# Side-chain substitutions in a minibinder against OXA-2

The target is the class D beta-lactamase OXA-2, from Pseudomonadota.

Target sequence: MKRLYRNELPFKPEHQRLVKDIMIVEAGRNWILRAKTGWEGRMGWYVGWVEWPAGPVFFALNIDTPNRTGDLAKREQITRAILQSIDALPTP

Starting binder sequence: LRVRLRSDGRRFVAVARDLTEDEQEEDEDGNILVERVRIYEIAPGVDPDADPDLSVEEMRARGFTLAARGRLYRRPDGSFVLTINARLYDSALN

Predicted starting complex, target first:
Amino acid sequence: MKRLYRNELPFKPEHQRLVKDIMIVEAGRNWILRAKTGWEGRMGWYVGWVEWPAGPVFFALNIDTPNRTGDLAKREQITRAILQSIDALPTP
Amino acid sequence: LRVRLRSDGRRFVAVARDLTEDEQEEDEDGNILVERVRIYEIAPGVDPDADPDLSVEEMRARGFTLAARGRLYRRPDGSFVLTINARLYDSALN
């Protein structure tokens, strides 16, 4: 995720900016939350970063879901709760 | 103590603890662990005000079920990385 944040992947910069644009989950006055979900069998992922004027806070969540799959909202809910607890995302 | 509540009828609280300089350890890549966070789900009717020094077991006895652990690292370039390991509380197997 850090290299995508900086457009440092070995792809065209305009394609990396397009990927980042579709990753936008929420934007505030001086911050942007970008994230991507993933799923592999019994493991879910939520990865991204929050952009601040002072710099990014990167995050990666994995979640073990052996009996229930695809609850995307829980991945986001847990990630947001932790980001808020460390002051990396404002509270509503 | 930092508390975060979710509006979907399930409530989550975050208990964050900054590590002291003596507790901070550097990994092989130069990342320094600087803060730990536990996310609990609160049973209906439970008071969300909680002592952050309680163990996971003590918190469970009070109606707080561990849902996730977060670890905040400071990288050598000054950026921060948050890693989160979570288990859905709907899972009966683990």
């Amino acid at each position: 995720m850090k290299r995508l944040y900086r457009n440092e992947l070995p792809f065209k910069p305009e394609h990396q900016r397009l990927v980042k644009d579709i990753m936008i989950v929420e934007a505030g006055r001086n911050w942007i939350l970008r994230a991507k979900t993933g799923w592999e069998g019994r493991m879910g992922w939520y990865v991204g970063w929050v952009e601040w004027p002072a710099g990014p806070v990167f995050f990666a969540l994995n979640i073990d879901t052996p009996n229930r799959t695809g609850d995307l909202a829980k991945r986001e809910q847990i990630t947001r709760a932790i980001l808020q607890s460390i002051d990396a995302l404002p509270t509503p | 103590l930092r508390v975060r509540l979710r509006s979907d009828g399930r409530r989550f609280v975050a208990v964050a603890r900054d590590l002291t300089e003596d507790e901070q350890e550097e990994d092989e890549d130069g990342n320094i662990l600087v803060e730990r966070v536990r996310i609990y789900e609160i049973a209906p009717g439970v008071d969300p005000d909680a002592d952050p020094d309680l163990s996971v077991e003590e918190m469970r006895a009070r109606g707080f079920t561990l849902a996730a652990r977060g670890r905040l690292y400071r990288r050598p370039d000054g950026s921060f990385v948050l890693t989160i390991n979570a288990r859905l509380y709907d899972s009966a197997l683990n």

All structures and binding outcomes here are computed predictions, not measurements.

## p.Ile84Val

Binder Ile84, in strand 5, makes backbone hydrogen bonds with target Ala60 and Asn62 and rests against Leu61, Thr79 and Ile82. What happens to affinity when it becomes valine?

Prediction: Affinity is expected to fall.

The variant cannot be placed reliably on the target. Valine is one carbon shorter and may underfill this hydrophobic spot. The starting sequence remains the working design.

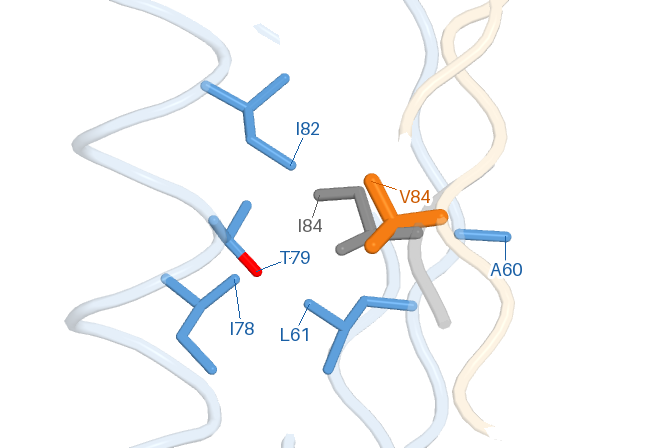
p.Ile84Val, with the old side chain gray, the new one orange, and target Ala60, Leu61, Ile78, Thr79 and Ile82 blue. Throughout, dashed lines are the polar contacts of just the one model drawn; a bond that most other predictions lack is treated as absent in the text.

## p.Leu1Arg

Binder Leu1 sits in the N-terminal loop, without lasting target contact. Would arginine here count as an affinity-maturing change?

Prediction: Yes, modelled affinity improves.

Arg1 has no stable partner either, but binder Arg4 now touches target Ser85 and forms a salt bridge with Asp87, while binder Phe12 reaches target Lys74. The benefit may be indirect. Arg1 joins the working design.

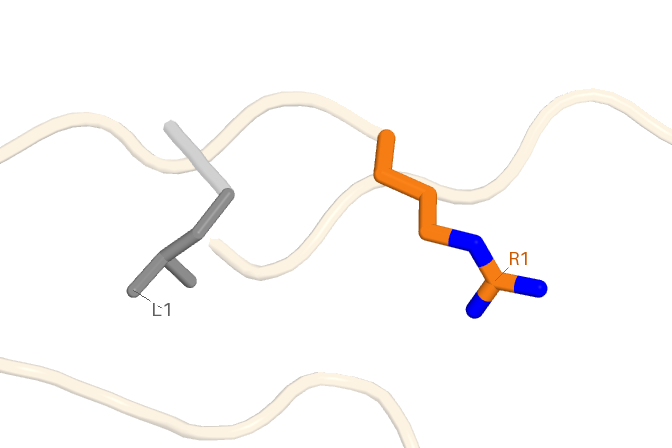
p.Leu1Arg, with the old binder laid onto the new pose and no target residue close enough to draw.

## p.Val37Ile

Binder Val37, in strand 3, leans on Ile82 of the target helix. With isoleucine in its place, is binding stronger or weaker?

Prediction: Neither; computed binding is about equal.

Ile37 reaches target Ile86 as well as Ile82. However, binder Arg2, Ala16 and Glu35 lose their respective contacts with target Asp87, Ser85 and Ile86, perhaps cancelling the gain. Val37 stays.

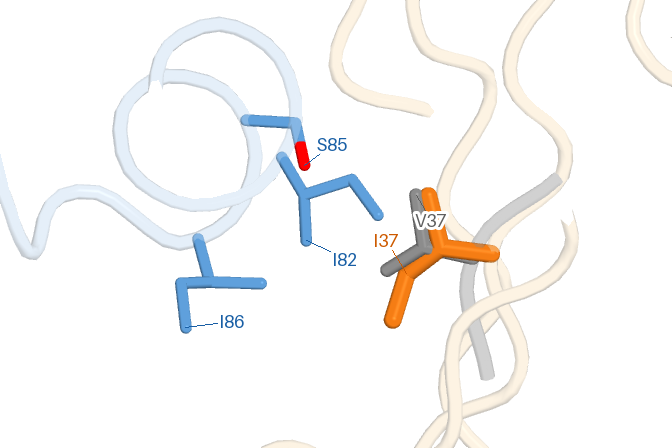
p.Val37Ile beside target Ile82, Ser85 and Ile86.

## p.Gly70Ile

Binder Gly70, in strand 4, only grazes target Ile82. What does isoleucine here do to the strength of the complex?

Prediction: It greatly weakens the modelled complex.

No dependable binding arrangement emerges. Glycine's lack of a side chain probably leaves room for the target helix or neighboring binder residues, which a branched group would crowd. Gly70 stays.

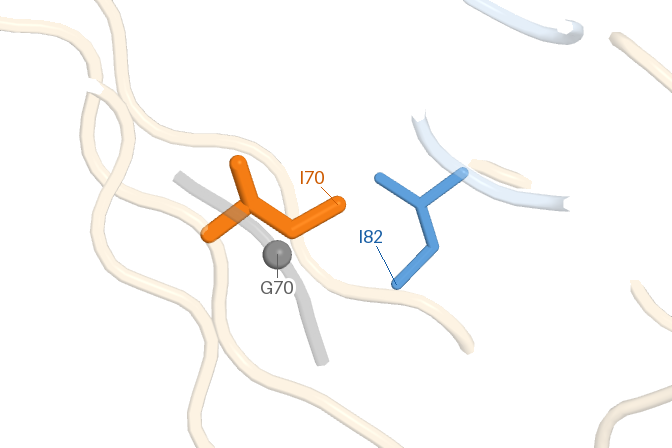
p.Gly70Ile beside target Ile82.

## p.Arg2Pro

Binder Arg2, in the N-terminal loop, hydrogen-bonds to the backbone of target Ser85, touches Ile86 and forms a salt bridge with Asp87. Is swapping it for proline bad news?

Prediction: No, good news: predicted binding rises sharply.

Pro2 has no persistent target contact, but binder Val3 now settles against target Ala81, Gln84 and Ser85. The contacts gained earlier by binder Arg4 and Phe12 disappear. Proline restricts the backbone and may hold Val3 against the helix. The working design takes on Pro2.

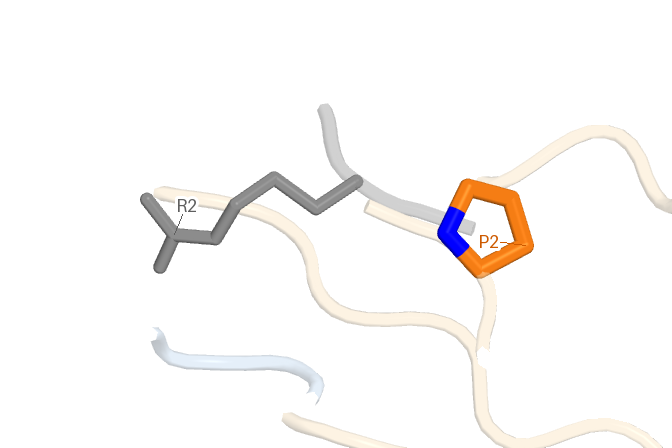
p.Arg2Pro, with the old binder laid onto the new pose and no target residue within drawing range.

## p.Ser7Lys

Binder Ser7, in strand 1, lightly brushes target Lys74 and Gln77. What does lysine here do to affinity?

Prediction: It lowers computed affinity substantially.

Lys7 finds no lasting partner. Binder Asp8 loses its salt bridge to target Lys74, binder Arg6 its backbone hydrogen bond to target Gln77, and binder Ala14 its contact with target Ala81. A long, positive side chain near target Lys74 plausibly brings repulsion and crowding. Ser7 stays.

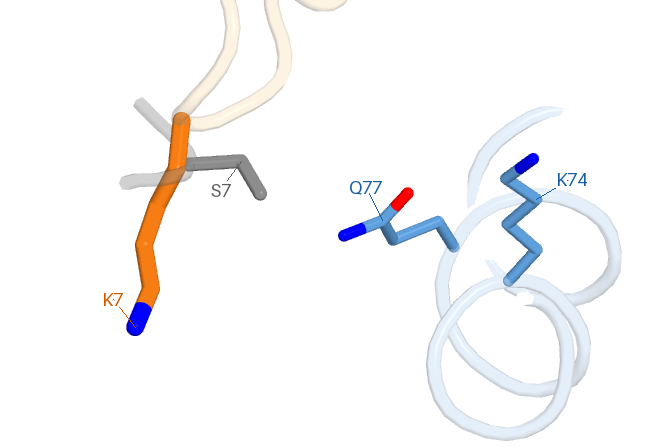
p.Ser7Lys near target Lys74 and Gln77.

## p.Asp18Arg

Binder Asp18, in strand 2, has no regular contact with the target. What happens to affinity when arginine reverses its charge?

Prediction: Modelled affinity holds steady.

Arg18 does not engage the target either. The binder's Arg6 hydrogen bond and Asp8 salt bridge vanish here too, suggesting that their loss alone does not explain p.Ser7Lys. Asp18 stays.

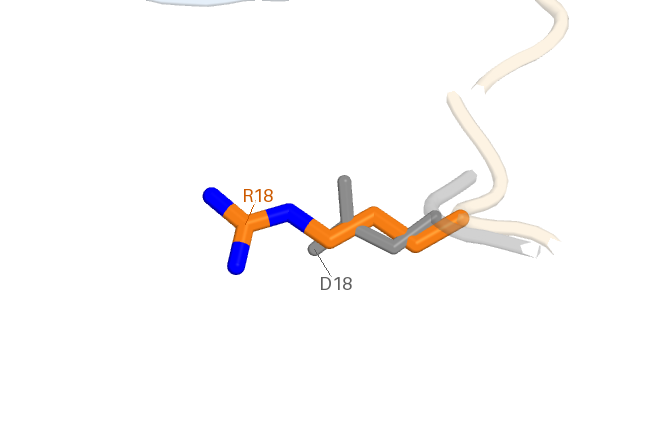
p.Asp18Arg, with no target residue near enough to draw.

## p.Val37Ile with Pro2 present

Binder Val37 still rests on target Ile82, but the working design now carries Pro2. Would isoleucine mature affinity in this setting?

Prediction: No, it severely erodes predicted affinity.

Ile37 again touches target Ile82 and Ile86, and binder Phe12 meets target Ile78. Binder Val3 loses target Ala81, and the binder's Arg6 hydrogen bond and Asp8 salt bridge go too. The extra bulk may disturb the fit that Pro2 encourages, so a substitution tolerated in one background can be costly in another. Val37 stays.

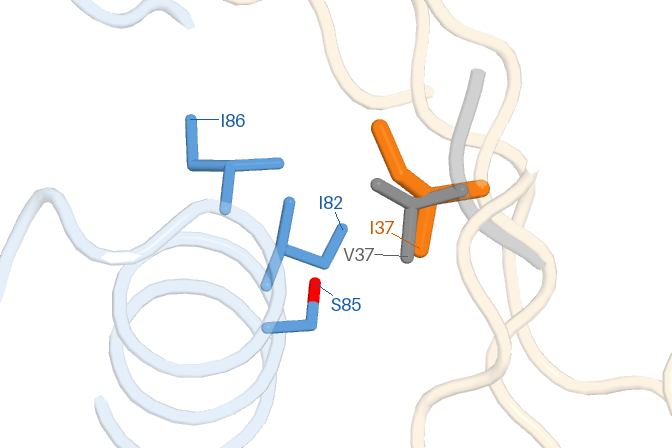
p.Val37Ile with target Ile82, Ser85 and Ile86.

## p.Leu72Gln

Binder Leu72, in strand 4, lies against target Ile86. Does glutamine make binding stronger or weaker?

Prediction: Binding is expected to be much weaker.

The variant has no trustworthy placement on the target. A likely reason is that glutamine puts a polar amide against a hydrocarbon side chain that offers no hydrogen bonds. Leu72 stays.

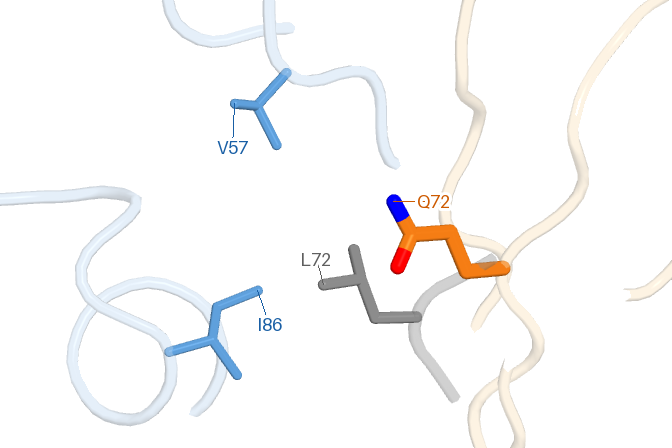
p.Leu72Gln near target Val57 and Ile86.

## p.Phe80Val

Binder Phe80, in strand 5, touches target Val57 and pairs with the backbone of Phe58. What does valine do to the strength of the complex?

Prediction: Nothing notable in the model.

Val80 gives up the contact with target Val57 but keeps the backbone hydrogen bond, suggesting that the ring contributes little. Phe80 stays.

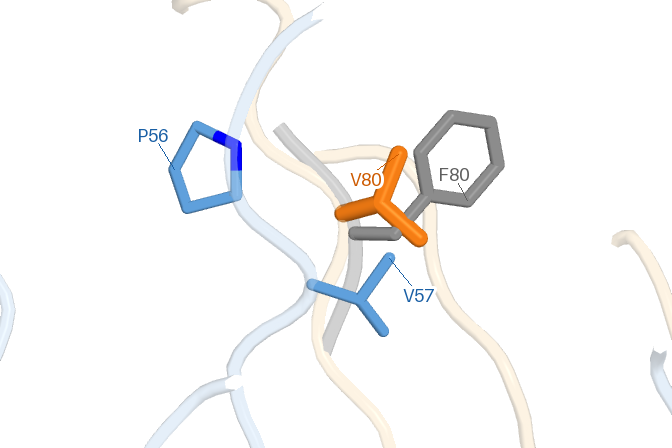
p.Phe80Val beside target Pro56 and Val57.

## p.Leu5Ala

Binder Leu5, in strand 1, sits against target Gln77 and Ala81. Is trimming it to alanine bad news?

Prediction: Yes, computed binding suffers badly.

Ala5 no longer holds contact with the target, and the binder shifts. Its Phe12 meets target Lys74, Gln77 and Ile78, while its Arg6 hydrogen bond and Asp8 salt bridge are lost. Leucine's bulk probably helps seat this strand on the helix. Leu5 stays.

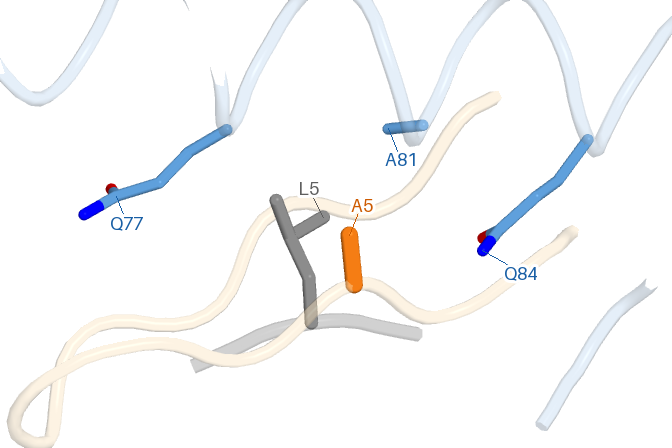
p.Leu5Ala near target Gln77, Ala81 and Gln84, with the old binder laid onto the new pose.

## p.Ile39Leu

Binder Ile39, in strand 3, contacts target Ile78 and Ile82. What does its isomer leucine do to affinity?

Prediction: It raises modelled affinity.

Leu39 touches only target Ile78. Binder Ser7 gains a hydrogen bond to target Gln77 as binder Arg6 loses its own. Binder Leu82 reaches target Ile86, and binder Asp77 loses its salt bridge with target Lys2. Moving the side-chain branch outward may let the surfaces settle together better. Leu39 enters the working design.

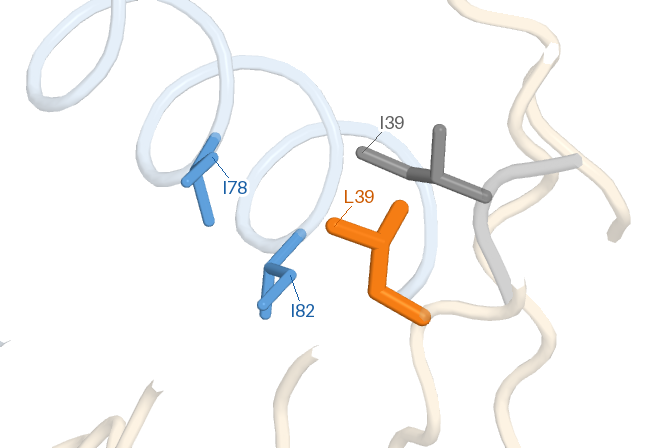
p.Ile39Leu beside target Ile78 and Ile82.

## p.Asn85His

Binder Asn85, in strand 5, hydrogen-bonds to target Asn62. What happens to affinity when histidine is introduced?

Prediction: Expected affinity stays level.

His85 keeps a hydrogen bond to target Asn62 and also rests against it. One polar group seems to stand in for the other, without clear benefit. Asn85 stays.

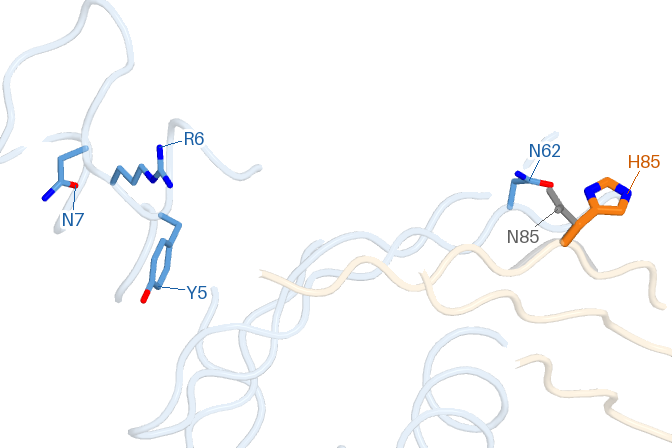
p.Asn85His among target Tyr5, Arg6, Asn7 and Asn62.

## p.Ala16Ser

Binder Ala16, in strand 2, touches target Ser85. Would serine be an affinity-maturing substitution?

Prediction: No, computed affinity stays flat.

Ser16 preserves the contact and adds a hydrogen bond to the backbone of target Ser85. That bond may only repay the cost of taking the hydroxyl out of water. Ala16 stays.

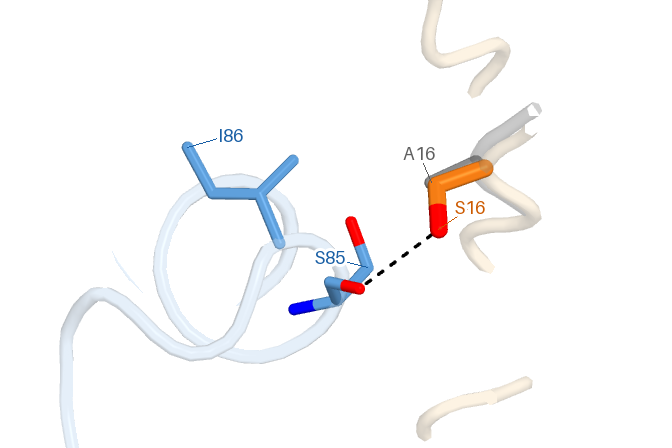
p.Ala16Ser beside target Ser85 and Ile86.

## p.Leu5Phe

In the current working design, binder Leu5 leans on target Gln77. With phenylalanine, is binding stronger or weaker?

Prediction: Neither; the two are modelled as about equal.

Phe5 spans target Gln77, Ile78 and Ala81, and binder Arg6 regains its backbone hydrogen bond to target Gln77. Taken with p.Leu5Ala, this suggests that the position needs bulk and leucine already supplies enough. Leu5 stays.

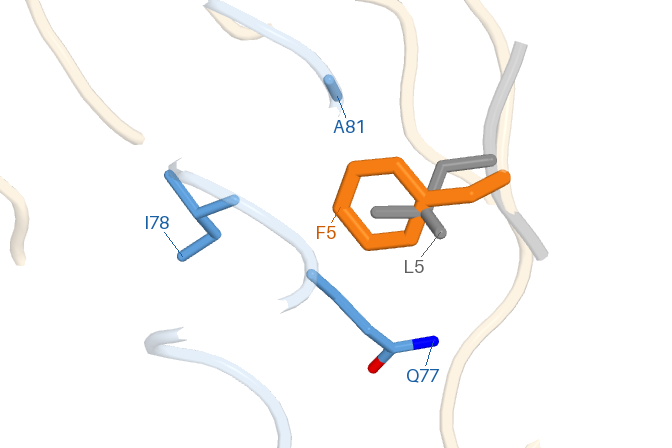
p.Leu5Phe beside target Gln77, Ile78 and Ala81.

## p.Asn85Leu

Leucine here replaces binder Asn85, the hydrogen-bond partner of target Asn62. What does that do to the strength of the complex?

Prediction: Its computed strength hardly changes.

Leu85 touches target Asn62 without the hydrogen bond, and binder Asp77 recovers its salt bridge with target Lys2. With both histidine and leucine tolerated, the hydrogen bond looks dispensable. Asn85 stays.

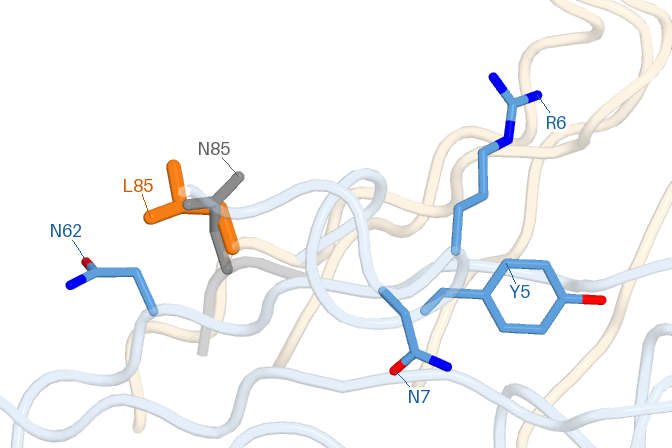
p.Asn85Leu among target Tyr5, Arg6, Asn7 and Asn62.

## p.Phe80Lys

Binder Phe80 still contacts target Val57 and the backbone of Phe58. Is a charged lysine here bad news?

Prediction: No, it is neutral news for predicted binding.

Lys80 keeps both interactions, perhaps using its hydrocarbon stem for packing. As with valine, backbone pairing appears to matter more than side-chain identity. Phe80 stays.

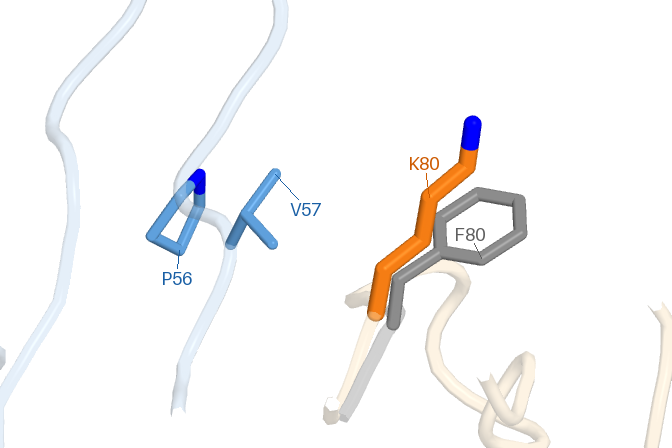
p.Phe80Lys beside target Pro56 and Val57.

## The resulting design: p.Leu1Arg/p.Arg2Pro/p.Ile39Leu

The best design overall carries these three substitutions and is predicted to bind far better than the start. In this complex, binder Arg1 hydrogen-bonds to target Thr91 and pairs with the backbone of Ser85.

Final binder sequence: RPVRLRSDGRRFVAVARDLTEDEQEEDEDGNILVERVRLYEIAPGVDPDADPDLSVEEMRARGFTLAARGRLYRRPDGSFVLTINARLYDSALN

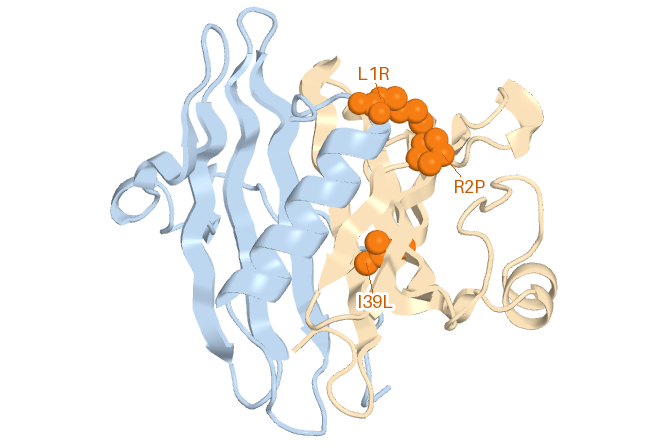
The whole final complex, with the target pale blue, the binder pale orange and the side chains changed by p.Leu1Arg/p.Arg2Pro/p.Ile39Leu as orange spheres.

## What OXA-2 wants from a binder

The predictions favor a binder that extends the target's sheet and covers the adjacent helix. Binder positions 80, 82, 84, 86 and 88 form backbone hydrogen bonds along target Phe58, Ala60, Asn62 and Asp64. Hydrophobic binder side chains meet the helix: Leu82 and Ile84 around target Ile82, Leu72 on target Ile86, and Leu39 on target Ile78.

Elsewhere on the binder, they favor arginine at 1, proline at 2 with Val3 against the helix, a side chain as large as leucine or phenylalanine at 5, valine at 37 and glycine at 70. Positions 16, 18, 80 and 85 tolerate the substitutions tried.

The predictions argue against shrinking binder Leu5 or Ile84, enlarging Val37 or Gly70, making Leu72 polar, or placing lysine at position 7 near target Lys74. Overall fit appears to count for more than simply adding contacts.